# Tuning a minibinder against a NusG-like domain

The target is a NusG-like N-terminal domain-containing protein from Eubacteriales.

Target sequence: MWYVLKCQPGKAEEIMESCRKNISGQVLHDVFTFTYDRMKRYEGSWHTETSPMFPDCLFLETKDPAALHRELRPYLACMQADTEDRMLTEVRPEEEAFLRKAGGRNHHLKMSTGYIRNGITHITDGPLVGMERRIRRIDRHKRLASIEMPMPGMEKPVQAGLEITSKN

Starting binder: SRSLMYAMGYSAKQLAKAIKNGKKNLKVLKKEIKEAKKAGDKEALKEAQALYKKQKELLKDMKKQYPETKAEEAEEAKNN

Predicted structure:
């Protein structure tokens, strides 16, 4: 089961290291972030760059959610002003399943490729295969797709790399 | 040594609030310890005592961190 922990910008690596040191591996199975490839055009050619998929968010994996909450309880008690400012939230099973498949072992989404026929998007290769219903917008110029990924405390769609090779 | 709270990048204002909330939670945990003793619940007592100790250590770390963070913010404000 996955939980999302919000963190200060630029602090994700420090926090992940601290989690690994301060939380038992029997409670915390894994801690990670998600990244994706995007393409940018400069100097006359396209270049692949890696970007955070969920800026300022860490994912915590546990088989024992009660134990994880107990370990984090002193920290969470310090953070909460009210219920609207929750720092640790559960990832829905549907989103966890999608992210496990799309990101693989490295939690990284490579560029996907596809085509558009008669207003319908078909993904032929990459992590977005089978996920067409989650695609909300495609920016062909930037080679980006906006993906519906409802996460507690995060209402905006996320981005993933998508190249559309043909459109009619 | 640095705590998980320090790694989360708190401002001096956020840290002051976190210290206040941490003191509040110490009272909650102290009550849980008393209730576990009355109930004879050894598992609950052990858990509440461990959480109390951890909360107290975290408070100590945050109280140490607070003046350092406040001084850093004051120095940055002078340079702007």
């Amino acid at each position: 089961m996955w939980y999302v922990l919000k963190c200060q910008p630029g602090k994700a690596e420090e926090i992940m290291e601290s989690c690994r040191k301060n939380i038992s591996g029997q409670v915390l199975h894994d801690v990670f972030t998600f990244t994706y490839d995007r393409m940018k055009r400069y100097e006359g050619s396209w270049h692949t760059e890696t970007s955070p998929m969920f800026p300022d968010c860490l994912f915590l994996e546990t088989k024992d959610p009660a134990a994880l909450h107990r370990e984090l309880r002193p920290y969470l008690a310090c953070m909460q002003a009210d219920t609207e400012d929750r720092m640790l939230t559960e990832v829905r099973p549907e989103e966890e399943a999608f992210l496990r498949k799309a990101g693989g072992r490295n939690h990284h989404l490579k560029m996907s490729t596809g085509y558009i026929r008669n207003g319908i998007t078909h993904i032929t290769d990459g992590p977005l295969v089978g996920m067409e219903r989650r695609i909300r917008r495609i920016d062909r110029h930037k080679r980006l797709a906006s993906i519906e990924m409802p996460m507690p405390g995060m209402e905006k769609p996320v981005q993933a790399g998508l190249e559309i090779t043909s459109k009619n | 040594s640095r705590s998980l709270m320090y790694a989360m990048g708190y401002s001096a204002k956020q840290l002051a609030k976190a210290i206040k909330n941490g003191k509040k939670n110490l009272k909650v945990l102290k009550k849980e310890i008393k209730e576990a003793k009355k109930a004879g619940d050894k598992e609950a007592l052990k858990e509440a005592q461990a959480l109390y100790k951890k909360q107290k250590e975290l408070l100590k770390d945050m109280k140490k961190q607070y003046p350092e963070t406040k001084a850093e913010e004051a120095e940055e404000a002078k340079n702007n």

Every structure and binding change here is a computational prediction, not an experimental observation.

## Glutamate at 8

It would seem that glutamate in place of the binder's Met8 leaves predicted affinity about where it was. Met8, in helix 1, rests against the target's Leu5, Ile15 and Met79, whereas glutamate finds no steady partner. The contacts do not explain why this costs so little. The starting design remains the incumbent.

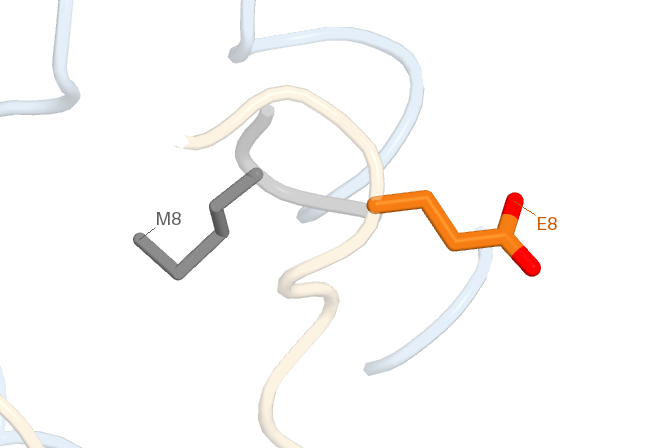
Glutamate in place of Met8, with the old side chain gray and the new orange; target residues, blue in close-ups, are too distant to appear. Here and below, any dashes link polar atoms that lie close in one sampled model; only those that persist from model to model count as bonds in the text.

## Leucine at 7, valine at 18, tyrosine at 54

Our calculations indicate that leucine in place of Ala7, valine in place of Ala18 and tyrosine in place of Lys54 strongly disfavor complex formation. No reliable binding arrangement emerges. The alanines sit against the target's Glu14, Ile15 and Cys78, and Lys54 pairs with its Glu71. Crowding or the missing charge could be responsible.

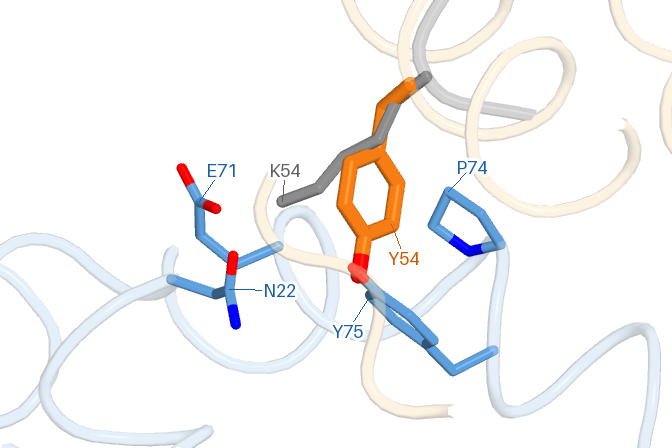
Tyrosine in place of Lys54, overlaid on the earlier pose near target Asn22, Glu71, Pro74 and Tyr75.

## Glutamate at 25

With glutamate in place of Asn25, the binder may well bind more avidly, the model predicts. This helix 2 position keeps its contact with the target's Ala77 and adds a salt bridge to its Arg73. The longer, negatively charged side chain probably accounts for the gain. This variant becomes the incumbent.

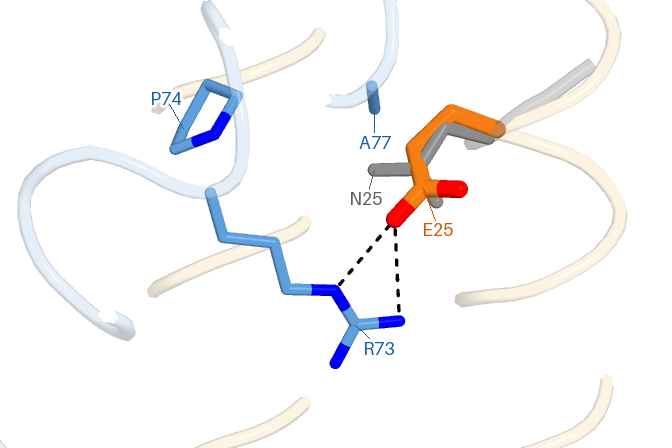
Glutamate in place of Asn25, with target Arg73, Pro74 and Ala77.

## Aspartate at 25

Consider aspartate in place of Glu25, which tends to worsen predicted binding greatly. The complex can no longer be modelled with confidence. Aspartate keeps the charge but is one methylene shorter, suggesting that reach matters for pairing with the target's Arg73. Glu25 stays.

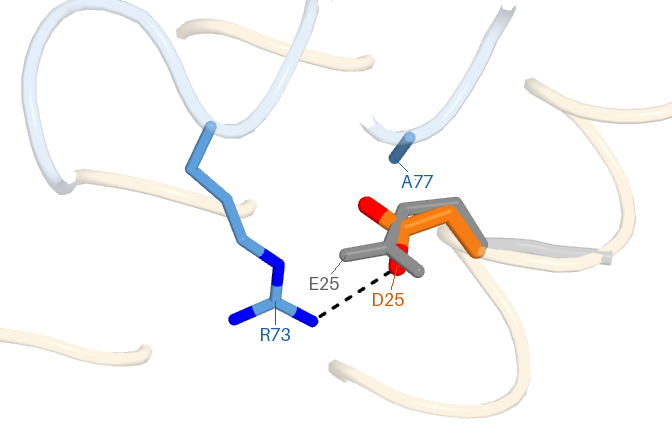
Aspartate in place of Glu25, with target Arg73 and Ala77.

## Aspartate at 5, methionine at 21, valine at 55

It would seem that aspartate in place of Met5, methionine in place of Asn21 and valine in place of Gln55 leave predicted affinity far lower. Position 5 loses the target's Tyr75, and position 21 trades a hydrogen bond to the target's Cys78 backbone for contact with its Ala81. Valine still meets the target's Pro74. The whole binder shifts, so blame is hard to assign.

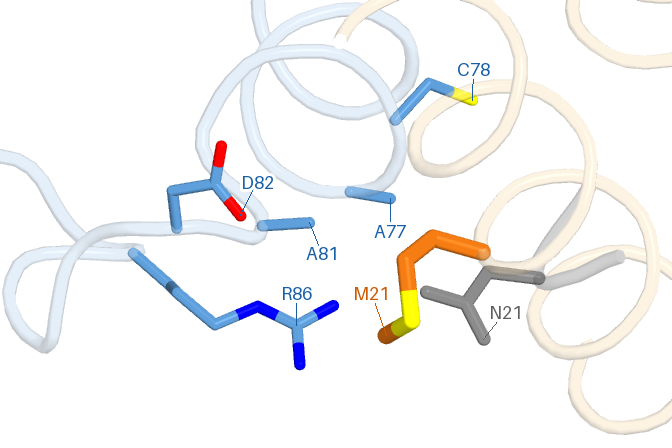
Methionine in place of Asn21, with target Ala77, Cys78, Ala81, Asp82 and Arg86.

## Aspartate at 25, leucine at 32, glutamine at 58

Our calculations indicate that aspartate in place of Glu25, leucine in place of Glu32 and glutamine in place of Leu58 strongly disfavor the complex. No dependable pose results. Both glutamates pair with the target's Arg73 in the incumbent, and Leu58 lies against its Pro74 and Tyr75. Asp25 is very damaging alone, so we learn little about the other two mutations.

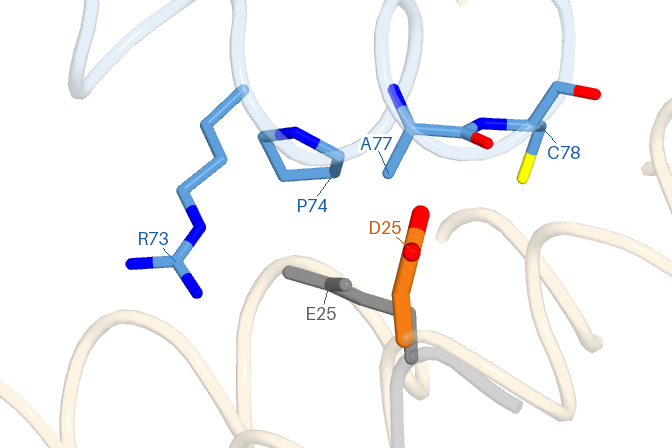
Aspartate in place of Glu25, overlaid on the earlier pose near target Arg73, Pro74, Ala77 and Cys78.

## Histidine at 3, tyrosine at 4, phenylalanine at 18

With histidine in place of Ser3, tyrosine in place of Leu4 and phenylalanine in place of Ala18, the binder is expected to bind less avidly. Histidine has no steady partner, tyrosine touches the target's Ser18 and Tyr75, and phenylalanine reaches its Cys78 and Met79. However, the binder's Met5 and Ala7 lose contacts, perhaps because the added bulk unseats helix 1.

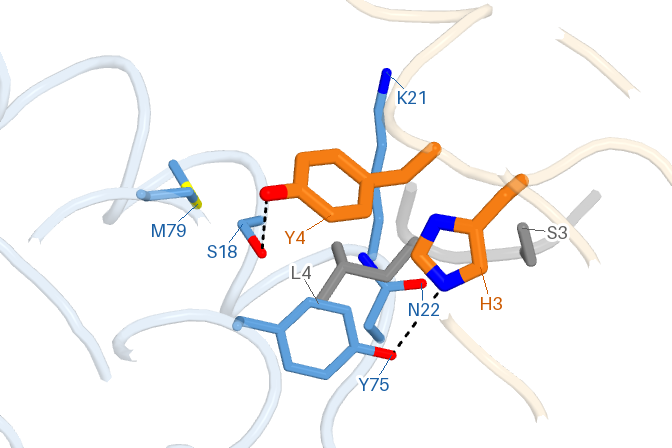
Tyrosine in place of Leu4 and histidine in place of Ser3, near target Ser18, Asn22 and Tyr75.

## Aspartate at 7, glutamine at 21, lysine at 47

Consider aspartate in place of Ala7, glutamine in place of Asn21 and lysine in place of Glu47, which together worsen predicted binding greatly. The model finds no convincing complex. Like charges may repel, with Asp7 near the target's Glu14 and Lys47 near its Arg70, while glutamine may disturb the hydrogen bond to its Cys78.

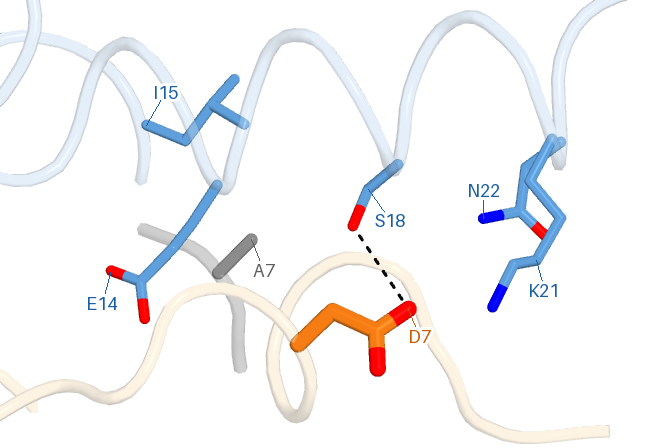
Aspartate in place of Ala7, near target Glu14, Ile15 and Ser18.

## Tryptophan at 2, leucine at 17, tyrosine at 51

It would seem that tryptophan in place of Arg2, leucine in place of Lys17 and tyrosine in place of Leu51 leave computed affinity much lower. Tryptophan finds no lasting contact, and position 17 lets go of the target's Asp82. Position 51, in helix 3, keeps the target's Arg73 but exchanges its Pro74 for Arg70. Either loss could contribute.

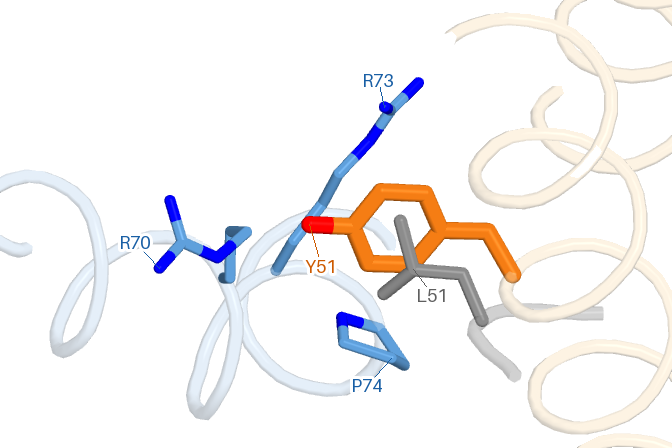
Tyrosine in place of Leu51, with target Arg70, Arg73 and Pro74.

## Glutamate at 17

Our calculations indicate that glutamate in place of Lys17 disfavors complex formation. The lysine lies against the target's Asp82, while glutamate makes no steady contact. Reversing the charge beside an acidic residue plausibly turns attraction into repulsion, so the incumbent stands.

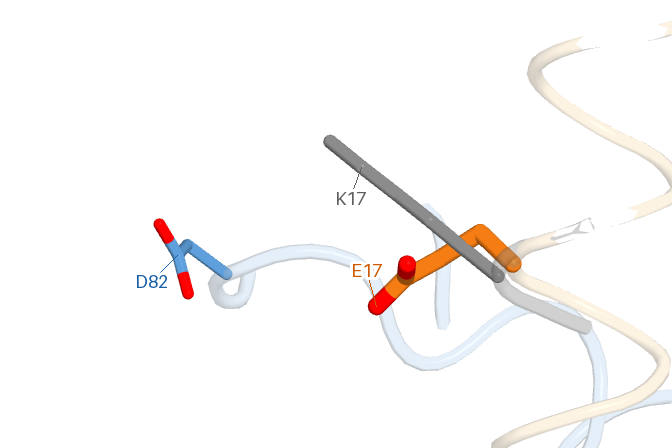
Glutamate in place of Lys17, with target Asp82.

## Phenylalanine at 21

With phenylalanine in place of Asn21, the binder is predicted to bind far less avidly. The ring meets the target's Ala81, Glu84 and Arg86, but the packing and hydrogen bond at its Cys78 disappear. A large side chain may fit poorly here, even though it finds new neighbors.

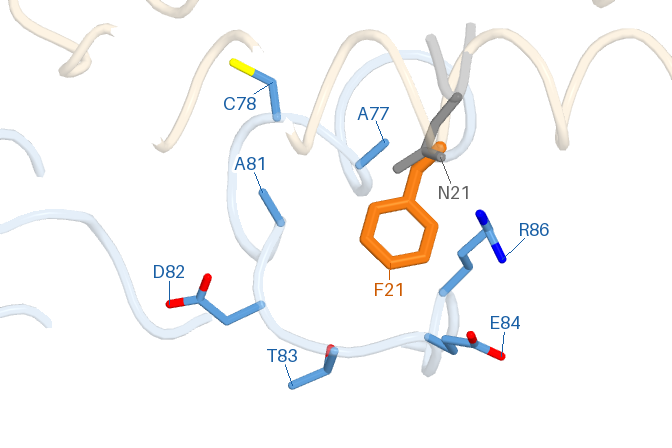
Phenylalanine in place of Asn21, near target Cys78, Ala81, Glu84 and Arg86.

## Glutamate at 9

Consider glutamate in place of Gly9, which tends to worsen modelled binding. Both residues only graze the target, though the binder's neighboring Tyr10 loses the target's Met79. Glycine allows backbone angles that other residues resist, and the loop after helix 1 may need that freedom.

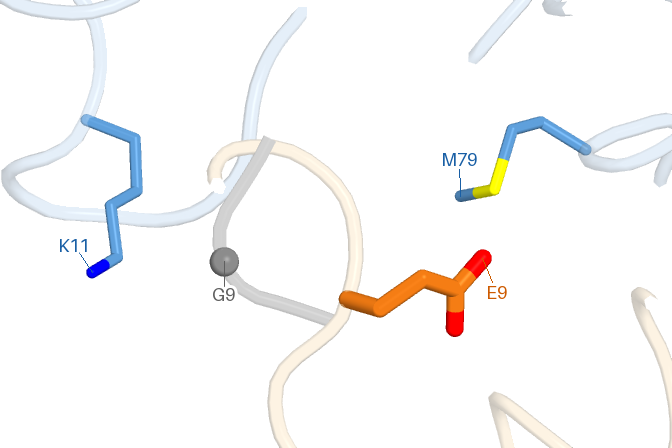
Glutamate in place of Gly9, with target Lys11 and Met79.

## Isoleucine at 58

It would seem that isoleucine in place of Leu58 leaves predicted affinity higher. Both isomers rest on the target's Pro74 and Tyr75. Nearby, the binder's Lys54 gives up its salt bridge to the target's Glu71 and settles on those same rings, while the binder's Gln55 gains a hydrogen bond to the Pro74 backbone. The different branching may seat helix 3 better. Ile58 joins Glu25 in the incumbent.

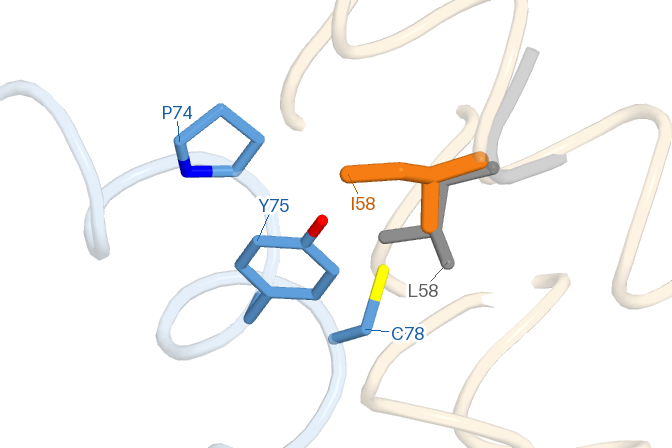
Isoleucine in place of Leu58, with target Pro74, Tyr75 and Cys78.

## Alanine at 1, asparagine at 3, glycine at 21

Our calculations indicate that alanine in place of Ser1, asparagine in place of Ser3 and glycine in place of Asn21 favor complex formation. None makes substantial contact, and position 21 stops packing against the target's Cys78. Yet the backbone of the binder's Arg2 now hydrogen-bonds to the target's Asn22, and the binder's Leu4 reaches the target's Met79. The gain may therefore be indirect, and no single mutation can be credited. All three are carried forward.

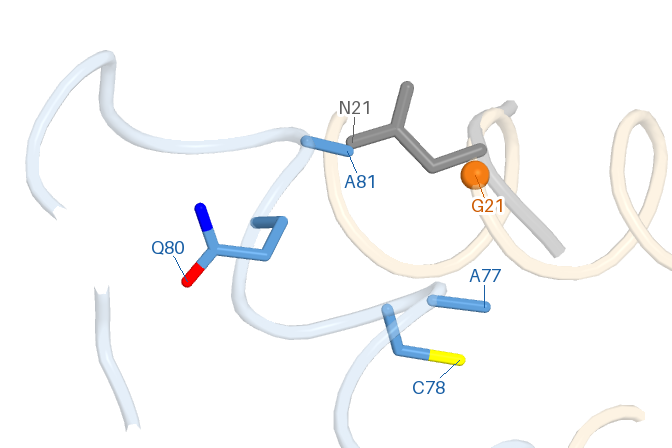
Glycine in place of Asn21, with target Ala77, Cys78, Gln80 and Ala81.

## Tyrosine at 25

With tyrosine in place of Glu25, the binder may well bind far less avidly, and the model cannot place it reliably. A bulky, neutral ring cannot form the salt bridge to the target's Arg73. Together with the asparagine and aspartate results, this suggests that both charge and length matter.

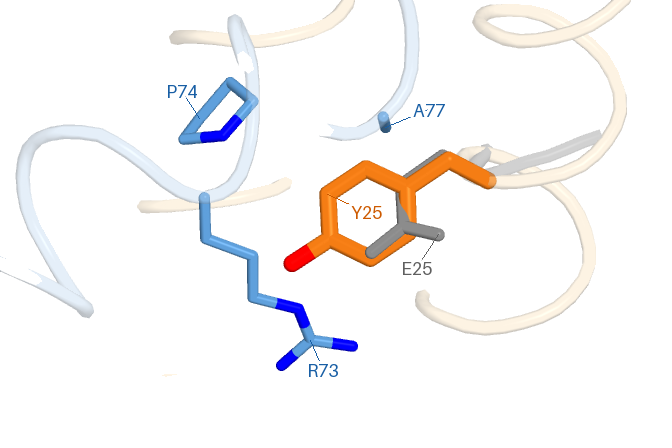
Tyrosine in place of Glu25, overlaid on the earlier pose near target Arg73, Pro74 and Ala77.

## Valine at 8, leucine at 18, alanine at 29

Consider valine in place of Met8, leucine in place of Ala18 and alanine in place of Leu29, which sharply worsen predicted binding. No trustworthy pose remains. Leu29 only brushes the target's Arg73, and position 8 tolerates glutamate in the starting design. Crowding by Leu18 at the target's Cys78 is thus one suspect, although it is never tested alone.

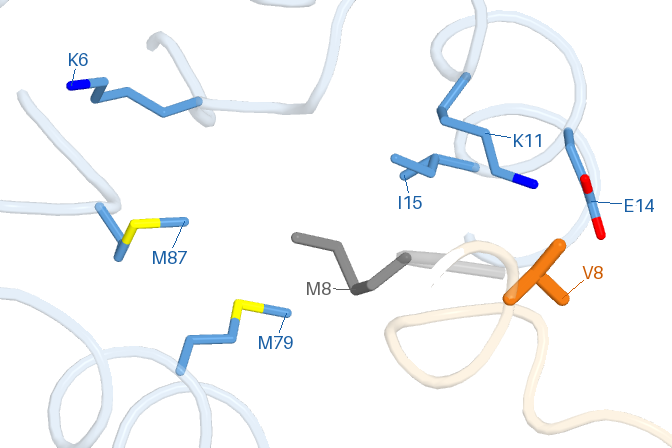
Valine in place of Met8, overlaid on the earlier pose near target Ile15, Met79 and Met87.

## Methionine at 4, isoleucine at 17, aspartate at 47

It would seem that methionine in place of Leu4, isoleucine in place of Lys17 and aspartate in place of Glu47 leave predicted affinity far lower. Methionine gains the target's Ile15 and Leu72 but loses its Met79. Isoleucine touches the target's Asp82 without offering a positive charge, and the shorter aspartate drops the salt bridge to its Arg70. Weaker charge pairing may outweigh the new packing, and the incumbent is kept.

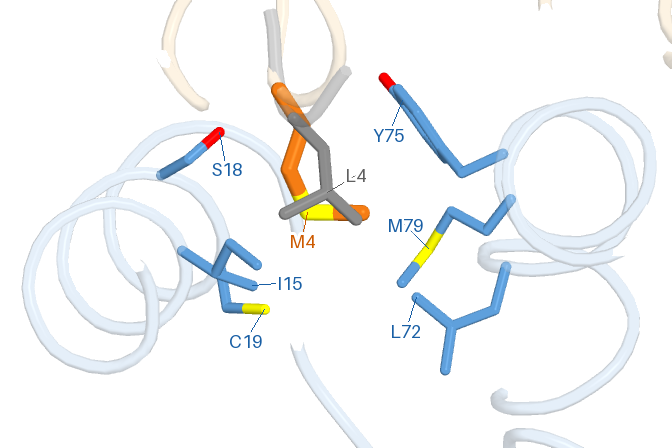
Methionine in place of Leu4, near target Ile15, Ser18, Leu72, Tyr75 and Met79.

## The resulting design

The best design carries Ala1, Asn3, Gly21, Glu25 and Ile58. It is predicted to bind far better than the starting binder, with a confidently modelled interface.

Final binder: ARNLMYAMGYSAKQLAKAIKGGKKELKVLKKEIKEAKKAGDKEALKEAQALYKKQKEILKDMKKQYPETKAEEAEEAKNN

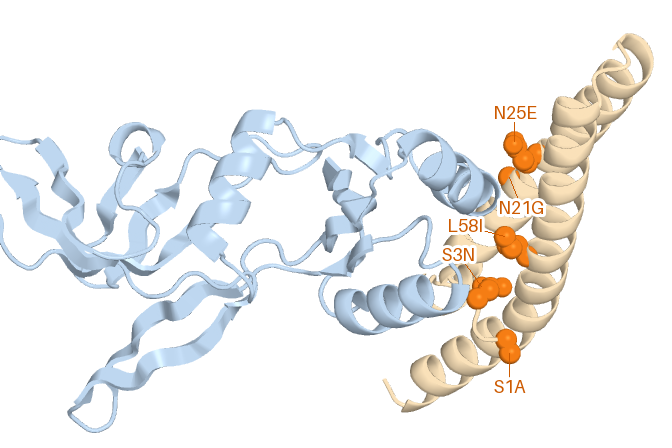
The final complex, with the target pale blue, the binder pale orange and the changed side chains as orange spheres.

## What this target wants

The predictions favor nonpolar side chains over the target's Pro74, Tyr75, Cys78 and Met79, supplied by the binder's Leu4, Met5, Leu51, Ile58 and Met62. The binder's Met8 also packs here, but appears less essential. Hydrogen bonds frame this patch, from the binder's Gln55 to the target's Pro74 backbone, and from the binder's backbone at 2 and 4 to the target's Asn22 and Ser18.

They also favor complementary charges with enough reach: binder glutamates at 25 and 32 for the target's Arg73, another at 47 for its Arg70, and lysine at 17 beside its Asp82. The evidence is clearest at 25.

Finally, they favor small residues at binder positions 7, 9, 18 and 21, although 7 and 18 are only tested alongside other mutations. The changes to avoid, by these calculations, are added bulk at those sites, a shorter or neutral side chain at 25, and a negative charge at 17.